Designing a nanobody against a Rhizoctonia solani DRBM domain-containing protein

The target is a DRBM domain-containing protein from Rhizoctonia solani, possibly a single domain of it: MAGAYQFQSPTQYLTYHAQLQEWADRNHVLLEWQLLQTEYVNGVSVHSVCPSIAGNRVTWAVGRGRQMKHAKDASAEVLINTPGALSQALNGRG

The starting nanobody, numbered sequentially along its chain, is: QVQLQESGGGLVQAGGSLRLSCAASGSTSSIVLTGWYRQAPGKEREQVAGIASDDFTAYADSVKGRFTISRDNDTVYLQMNSLKPEDTAVYYCAARAFSPDYNTGLLKYWGQGTQVTVSS

Structure prediction before any mutation:
Amino acid sequence: MAGAYQFQSPTQYLTYHAQLQEWADRNHVLLEWQLLQTEYVNGVSVHSVCPSIAGNRVTWAVGRGRQMKHAKDASAEVLINTPGALSQALNGRG
Amino acid sequence: QVQLQESGGGLVQAGGSLRLSCAASGSTSSIVLTGWYRQAPGKEREQVAGIASDDFTAYADSVKGRFTISRDNDTVYLQMNSLKPEDTAVYYCAARAFSPDYNTGLLKYWGQGTQVTVSS
């Protein structure tokens, strides 16, 4: 059913990023990731990303991480744990 | 690294209002999302509202139109209007923050909870 994905507590095999991608696939929504910046913090690079959902950047759902996978997971965690945000994204298309 | 202190709970009659406060201290600049959760006896904890770092707000369907989340500096509020007996629960503030080394996912911090009781 479109929109009927049940998010779960993550495991090493089922991350927030993976769950968000599955949600997007089931809802026929394009999920992309935008690199906002890379900065150095105490000598290590830190990437900041946000998702684009159906072509719209979701700038409030920022994730930061030393690897892109961690940044995407943090971003997905923010988005998934903001109540009603994903439903609003689907409804905002039309 | 982040401490959360809730206040504002109490006993109120149906149709009444309460305002909860969540004061954050410590490494508050790392907070990316603050939310209110509630847990009634015998039920799973549920998310009721959230506010992101750029003041985007969102609500669970069960509280839309009745509850308003807001932020002033390091304090997040939950204004609860038109309260119903089914809103009776312990309300928890939670914050999600970037880890100091950015080597893992977000860190979660919880307050101690504040009881809200709505009598009929």

The structures and binding effects that follow may be plausible, but all are predicted and none is measured.

1. What happens with Phe98Trp, which enlarges a CDR3 ring lying against Gly63 and Arg64 of a target strand? The swap is expected to reduce affinity. No reliable bound structure emerges, so we can only guess that the double ring is too bulky here. The starting design remains the parent, the best design so far, on which the next mutant is built.

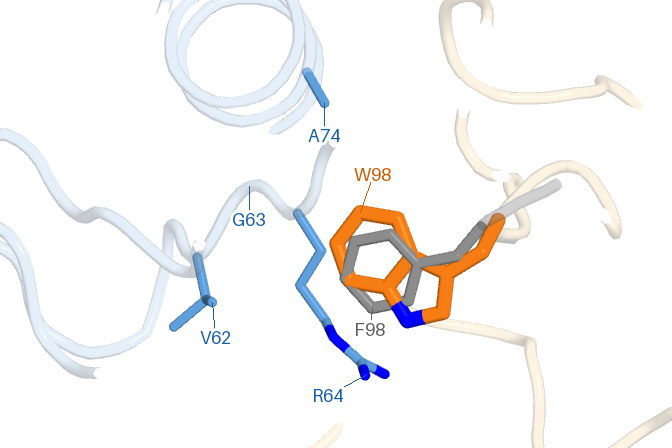
Phe98Trp near target Gly63 and Arg64, with the old side chain in gray, the new one in orange and target residues in blue. Throughout, dashed lines are the polar contacts of just the one model drawn; the text counts only contacts that most of the models share.

2. How about Phe98Tyr, which adds a hydroxyl to that same ring beside target Gly63 and Arg64? The modelled interaction gets stronger, and this mutant becomes the parent. Tyr98 still touches Arg64 and now hydrogen-bonds to its backbone. A single ring with a polar tip probably suits the strand's exposed backbone groups.

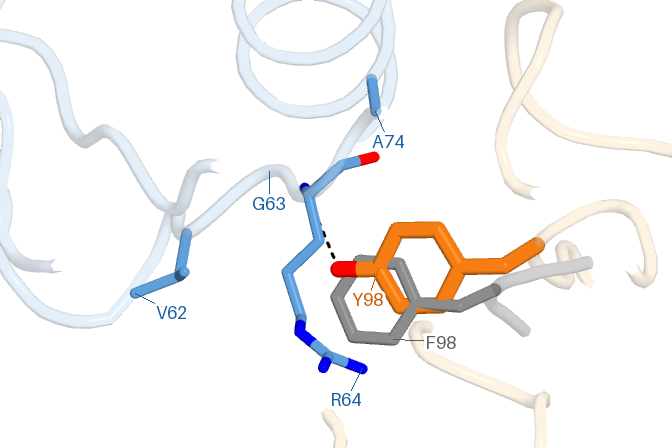
Phe98Tyr with target Val62, Gly63, Arg64 and Ala74.

3. In CDR3, Tyr102 covers target Val46, Arg64, Gly65 and Arg66, hydrogen-bonds to Arg64 and pairs backbones with Arg66. What does Tyr102Arg do? It is expected to reduce affinity sharply, and is dropped. The mutant cannot be placed with confidence, but removing a broad ring and bringing positive charge near the target's arginines are both plausible costs.

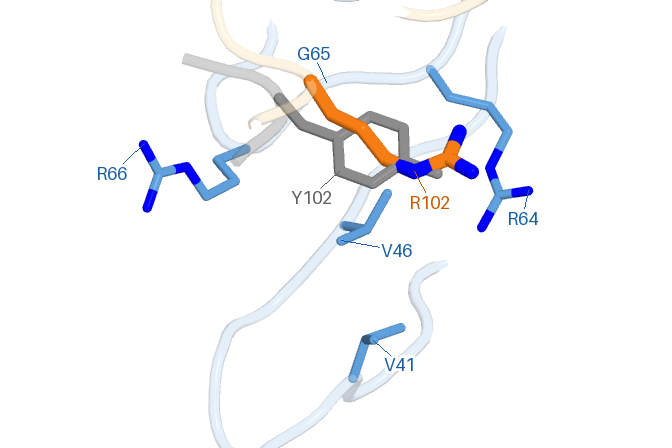
Tyr102Arg among target Val46, Arg64, Gly65 and Arg66.

4. Arg96, also in CDR3, rests on a target helix, making a salt bridge with Glu77 and a hydrogen bond to Asn81. What follows from Arg96Thr? The modelled interaction gets much weaker, so the parent stays. There is no dependable structure to inspect, though threonine is presumably too short to reach these partners.

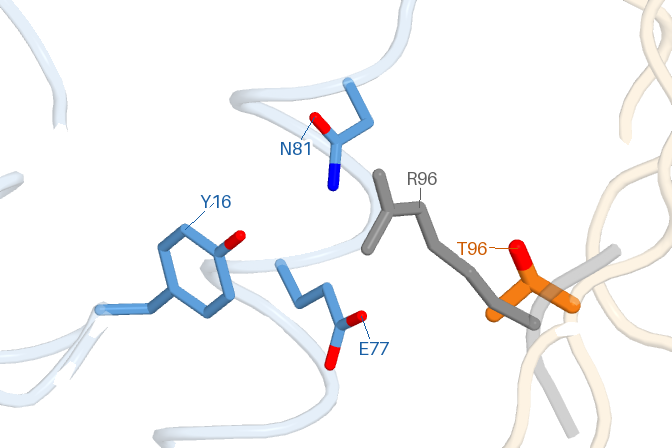
Arg96Thr near target Tyr16, Glu77 and Asn81.

5. Does Leu33Ile matter, when it merely moves the branch of a CDR1 side chain touching target Val78 and Asn81? It is expected to reduce affinity, and leucine stays. Ile33 keeps Val78 but trades Asn81 for Thr82, while the binder's Gln47 and Ala58 lose packing against target Asn81 and Pro83, respectively. Branching nearer the backbone may fit the end of this helix less well.

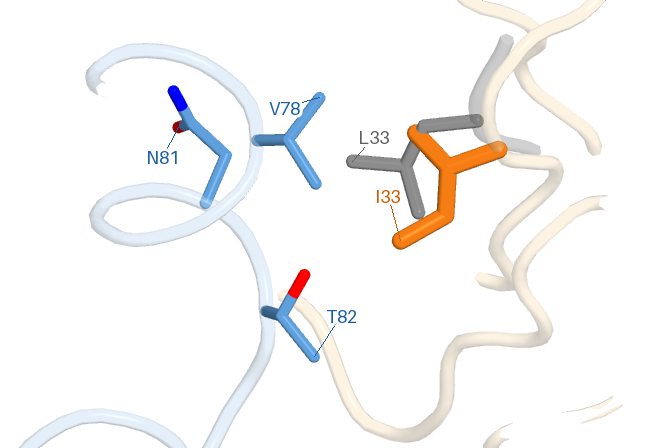
Leu33Ile beside target Val78, Asn81 and Thr82.

6. What if Arg96Leu puts a hydrocarbon in place of the arginine bonded to target Glu77 and Asn81? The modelled interaction gets weaker, though less drastically than with threonine, and the swap is discarded. Leu96 touches both residues but bonds to neither. The binder's Lys108 picks up a hydrogen bond to Asn81, while its Tyr102 loses the backbone pairing with target Arg66. Packing alone seems to replace only part of arginine's contribution.

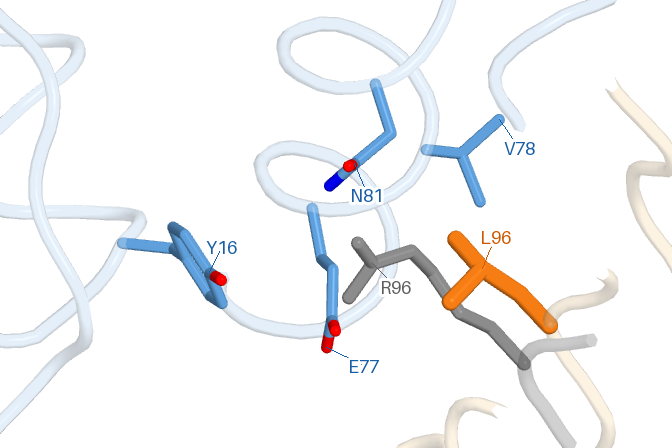
Arg96Leu with target Tyr16, Glu77, Val78 and Asn81.

7. Asp54Thr/Arg96Lys changes a CDR2 residue touching target Trp60 along with the arginine spanning target Glu77 and Asn81. How does the pair fare? It is expected to reduce affinity, so neither swap is kept. Thr54 touches Trp60 and hydrogen-bonds to its backbone. Lys96 retains the Glu77 salt bridge but loses Asn81. That loss may matter, though the effects of the two swaps cannot be separated.

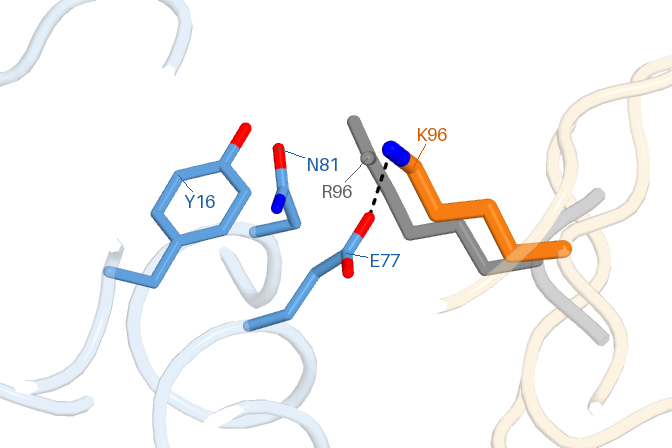
The Arg96Lys swap near target Tyr16, Glu77 and Asn81.

8. What about Tyr102Phe/Leu106Ile, which removes the hydroxyl from the ring hydrogen-bonded to target Arg64 and reshapes a CDR3 leucine lying on target Ala74 and Glu77? The modelled interaction gets weaker, and the parent is unchanged. Ile106 keeps the same neighbors. Phe102 still touches Val46, Arg64 and Arg66, but loses Gly65, the Arg64 hydrogen bond and the Arg66 backbone pairing. The missing bonds are a likely cause, although isoleucine could contribute.

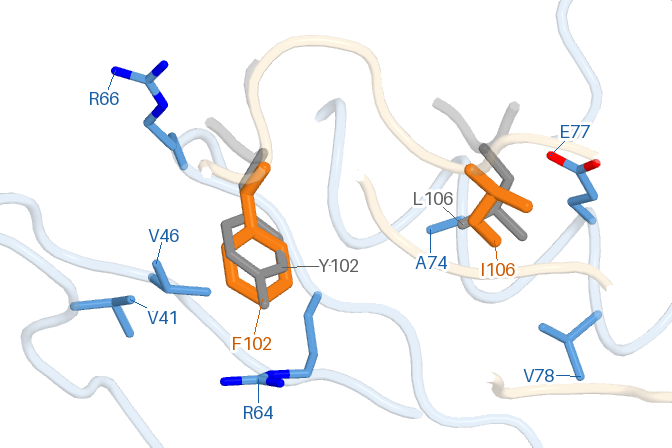
Tyr102Phe/Leu106Ile with target Val46, Arg64, Arg66, Ala74 and Glu77.

9. Phe56 in CDR2 contacts target Trp60 and Thr82, while Tyr98 bonds to the backbone of target Arg64. What comes of enlarging both with Phe56Trp/Tyr98Trp? The pair is expected to reduce affinity greatly and is set aside. No trustworthy binding arrangement is found. Tryptophan at 98 was already unfavorable alone, so we cannot tell how much harm, if any, Trp56 adds.

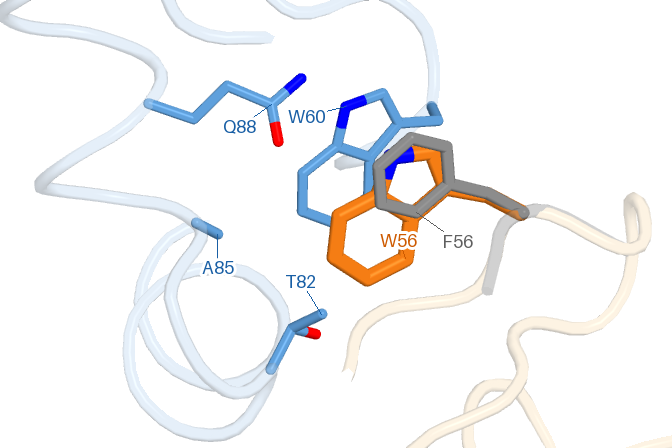
Phe56Trp, laid onto the parent's pose, near target Trp60, Thr82, Ala85 and Gln88.

10. Asp54Glu/Asn103Ser lengthens the acid touching target Trp60 and shortens a CDR3 residue whose backbone hydrogen-bonds to target His70. Which way does this go? The modelled interaction gets stronger, and both swaps enter the parent. Glu54 touches and hydrogen-bonds to target Thr59, the binder's Ser53 now meets Trp60, and Ser103 preserves the bond to His70. Longer reach at 54 may help, but neither swap is tested alone.

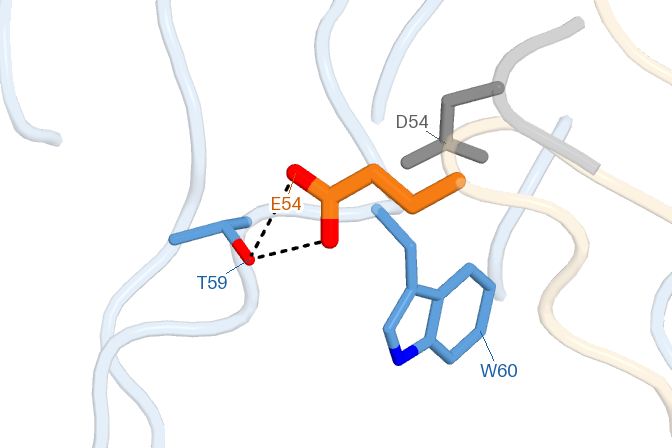
The Asp54Glu swap beside target Thr59 and Trp60.

11. What does Phe56His do, placing a smaller, more polar ring where phenylalanine meets target Trp60 and Thr82? The modelled interaction is about the same, and the parent keeps phenylalanine. His56 holds on to Trp60 but not Thr82, and the binder's Glu54 loses its contact with target Thr59. Either ring seems adequate beside Trp60, and those lost contacts may count for little.

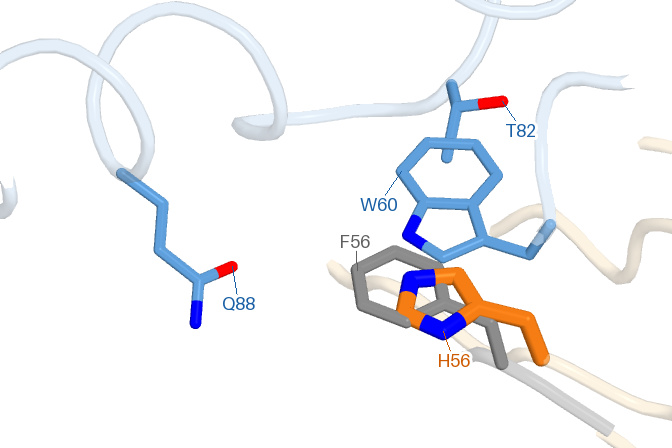
Phe56His with target Trp60, Thr82 and Gln88.

12. Val32 in CDR1 touches target Val78, and Glu54 hydrogen-bonds to target Thr59. What is the effect of Val32Ile/Glu54Thr? The modelled interaction gets far weaker, and both swaps are discarded. Ile32 still touches Val78, while Thr54 gives up Thr59 for Trp60 and its backbone. The binder's Ser53 loses Trp60 and its Tyr98 loses a bond to the backbone of target Val62, although new contacts appear, including a salt bridge from binder Asp101 to target Arg66. Both mutants carrying Thr54 fare poorly, but each has a second swap, and the contacts do not explain so large a drop.

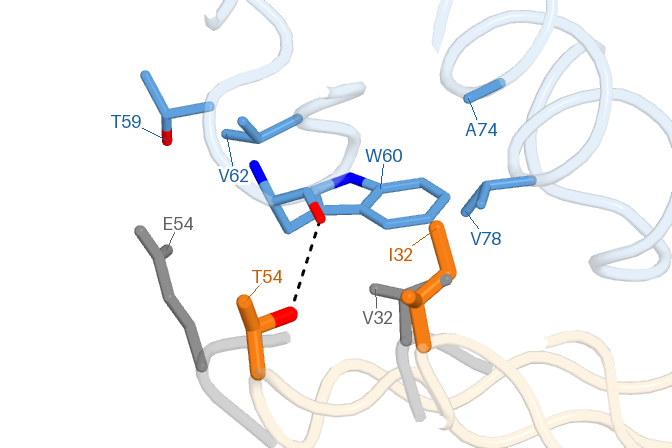
Val32Ile/Glu54Thr with target Thr59, Trp60, Val62, Ala74 and Val78.

13. Ser53 in CDR2 is a small residue against target Trp60. What if Ser53Trp offers that ring another tryptophan? This is expected to reduce affinity, so the parent stands. Trp53 does touch Trp60, and binder Asp101 gains a salt bridge to target Arg66, but the binder's Val32 and Glu54 part from target Val78 and Thr59, respectively. The large, rigid ring may nudge the surrounding loops out of place.

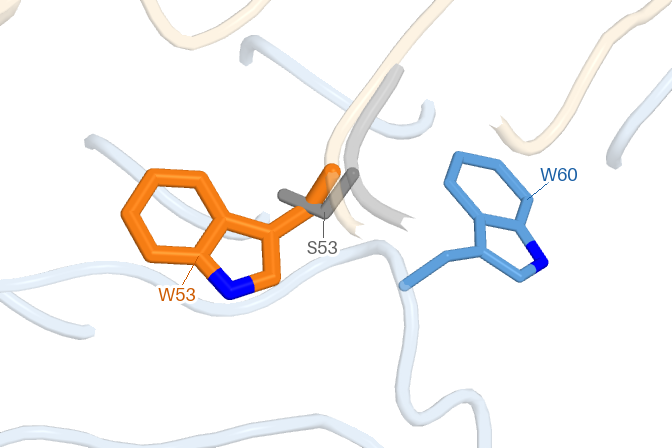
Ser53Trp beside target Trp60.

14. And Ser53Leu, which replaces that same serine beside target Trp60 with a branched hydrocarbon? It is expected to enhance affinity and is carried forward. Leu53 lies against Trp60. The binder's Tyr98 gains target Ala74 while losing its bond to the Val62 backbone, and binder Val32 leaves target Val78. Leucine probably covers Trp60's nonpolar surface better than serine, without tryptophan's bulk.

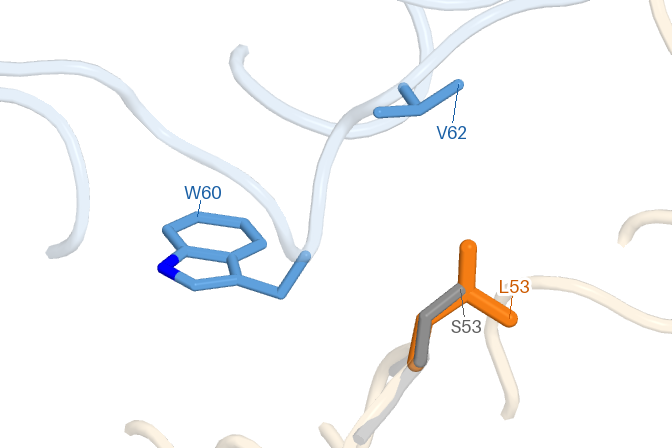
Ser53Leu with target Trp60 and Val62.

15. How does Arg96Tyr compare, putting an uncharged ring with a hydroxyl where arginine bonds to target Glu77 and Asn81? Predicted affinity is essentially unchanged, and arginine stays. Tyr96 touches both residues and keeps the Asn81 hydrogen bond, without a salt bridge. Elsewhere, binder Leu53 reaches target Val62, and binder Tyr98 moves its hydrogen bond from the Arg64 backbone to that of Val62. Set beside threonine, leucine and lysine, this suggests that spanning the helix and bonding to Asn81 matter more than charge.

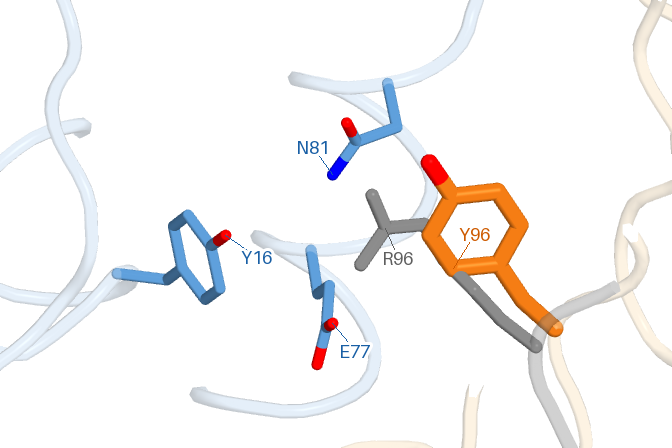
Arg96Tyr near target Tyr16, Glu77 and Asn81.

16. Ala58 in CDR2 rests its methyl group on Pro83 in a target loop. What happens when Ala58Gly removes it? The modelled interaction gets stronger, giving a new parent. Gly58 only grazes target Thr82 and Pro83, but the neighboring binder Tyr59 gains a backbone-to-backbone hydrogen bond with Pro83. Binder Val32 and Leu53 gain target Val78 and Val62, while Tyr98 loses Ala74 and its bond to the Arg64 backbone. The extra room or flexibility may let the two backbones settle together.

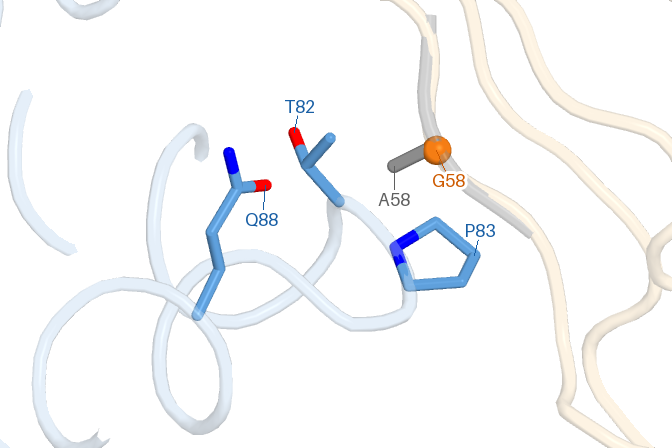
Ala58Gly with target Thr82, Pro83 and Gln88.

17. Glu54 now touches target Thr59 and Trp60 and hydrogen-bonds to Thr59. What does the similarly long but uncharged side chain of Glu54Met do? The modelled interaction hardly changes, and glutamate is retained. Met54 touches both residues without the hydrogen bond, suggesting that length serves this site more than the acid group does.

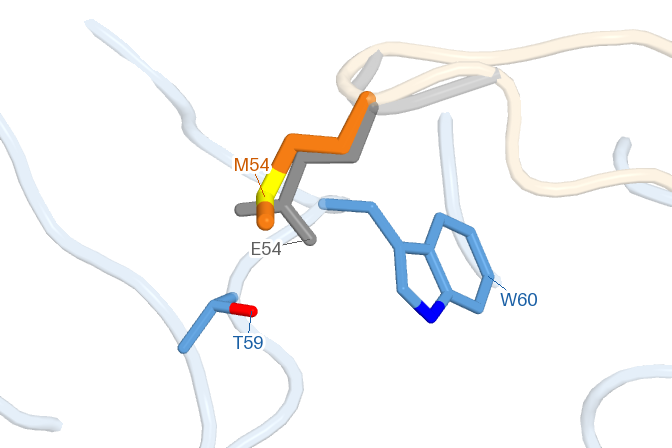
Glu54Met beside target Thr59 and Trp60.

The best design overall carries Ser53Leu/Asp54Glu/Ala58Gly/Phe98Tyr/Asn103Ser. Its interface is modelled with confidence, and it is predicted to bind much more strongly than the starting nanobody.

Its sequence is: QVQLQESGGGLVQAGGSLRLSCAASGSTSSIVLTGWYRQAPGKEREQVAGIALEDFTGYADSVKGRFTISRDNDTVYLQMNSLKPEDTAVYYCAARAYSPDYSTGLLKYWGQGTQVTVSS

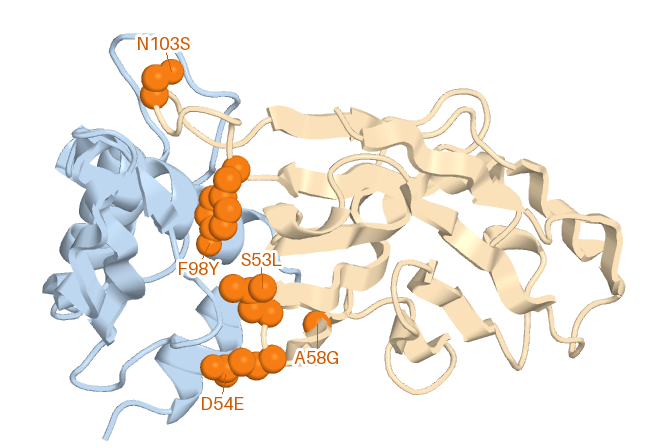
The final complex, with the target in pale blue, the binder in pale orange and the side chains that differ from the start as orange spheres.

So what does this target want from a binder? Along its strand, the predictions favor tyrosines at binder positions 98 and 102. Tyr98 offers a hydrogen bond to the target backbone, at Val62 in the final design, while Tyr102 covers target Val46 and Gly65 and bonds to Arg64 and the Arg66 backbone. On the target helix, they favor a long side chain at binder position 96 that touches Glu77 and hydrogen-bonds to Asn81, as arginine and tyrosine both do. Around it, the binder's nonpolar Val32, Leu33 and Leu106 cover the helix, and its framework Gln47 bonds to the Asn81 backbone.

Around target Trp60, the predictions favor leucine at binder position 53, a phenylalanine or histidine ring at 56, and probably a long side chain such as glutamate or methionine at 54. Beside target Pro83, they favor glycine at 58, which appears to ease backbone pairing.

They argue against tryptophan at binder position 53 or 98, arginine at 102, isoleucine at 33, and threonine or leucine at 96. Threonine at 54 or lysine at 96, phenylalanine at 102, isoleucine at 32 or 106, and tryptophan at 56 also call for caution, though they appear only in paired swaps and cannot be judged individually.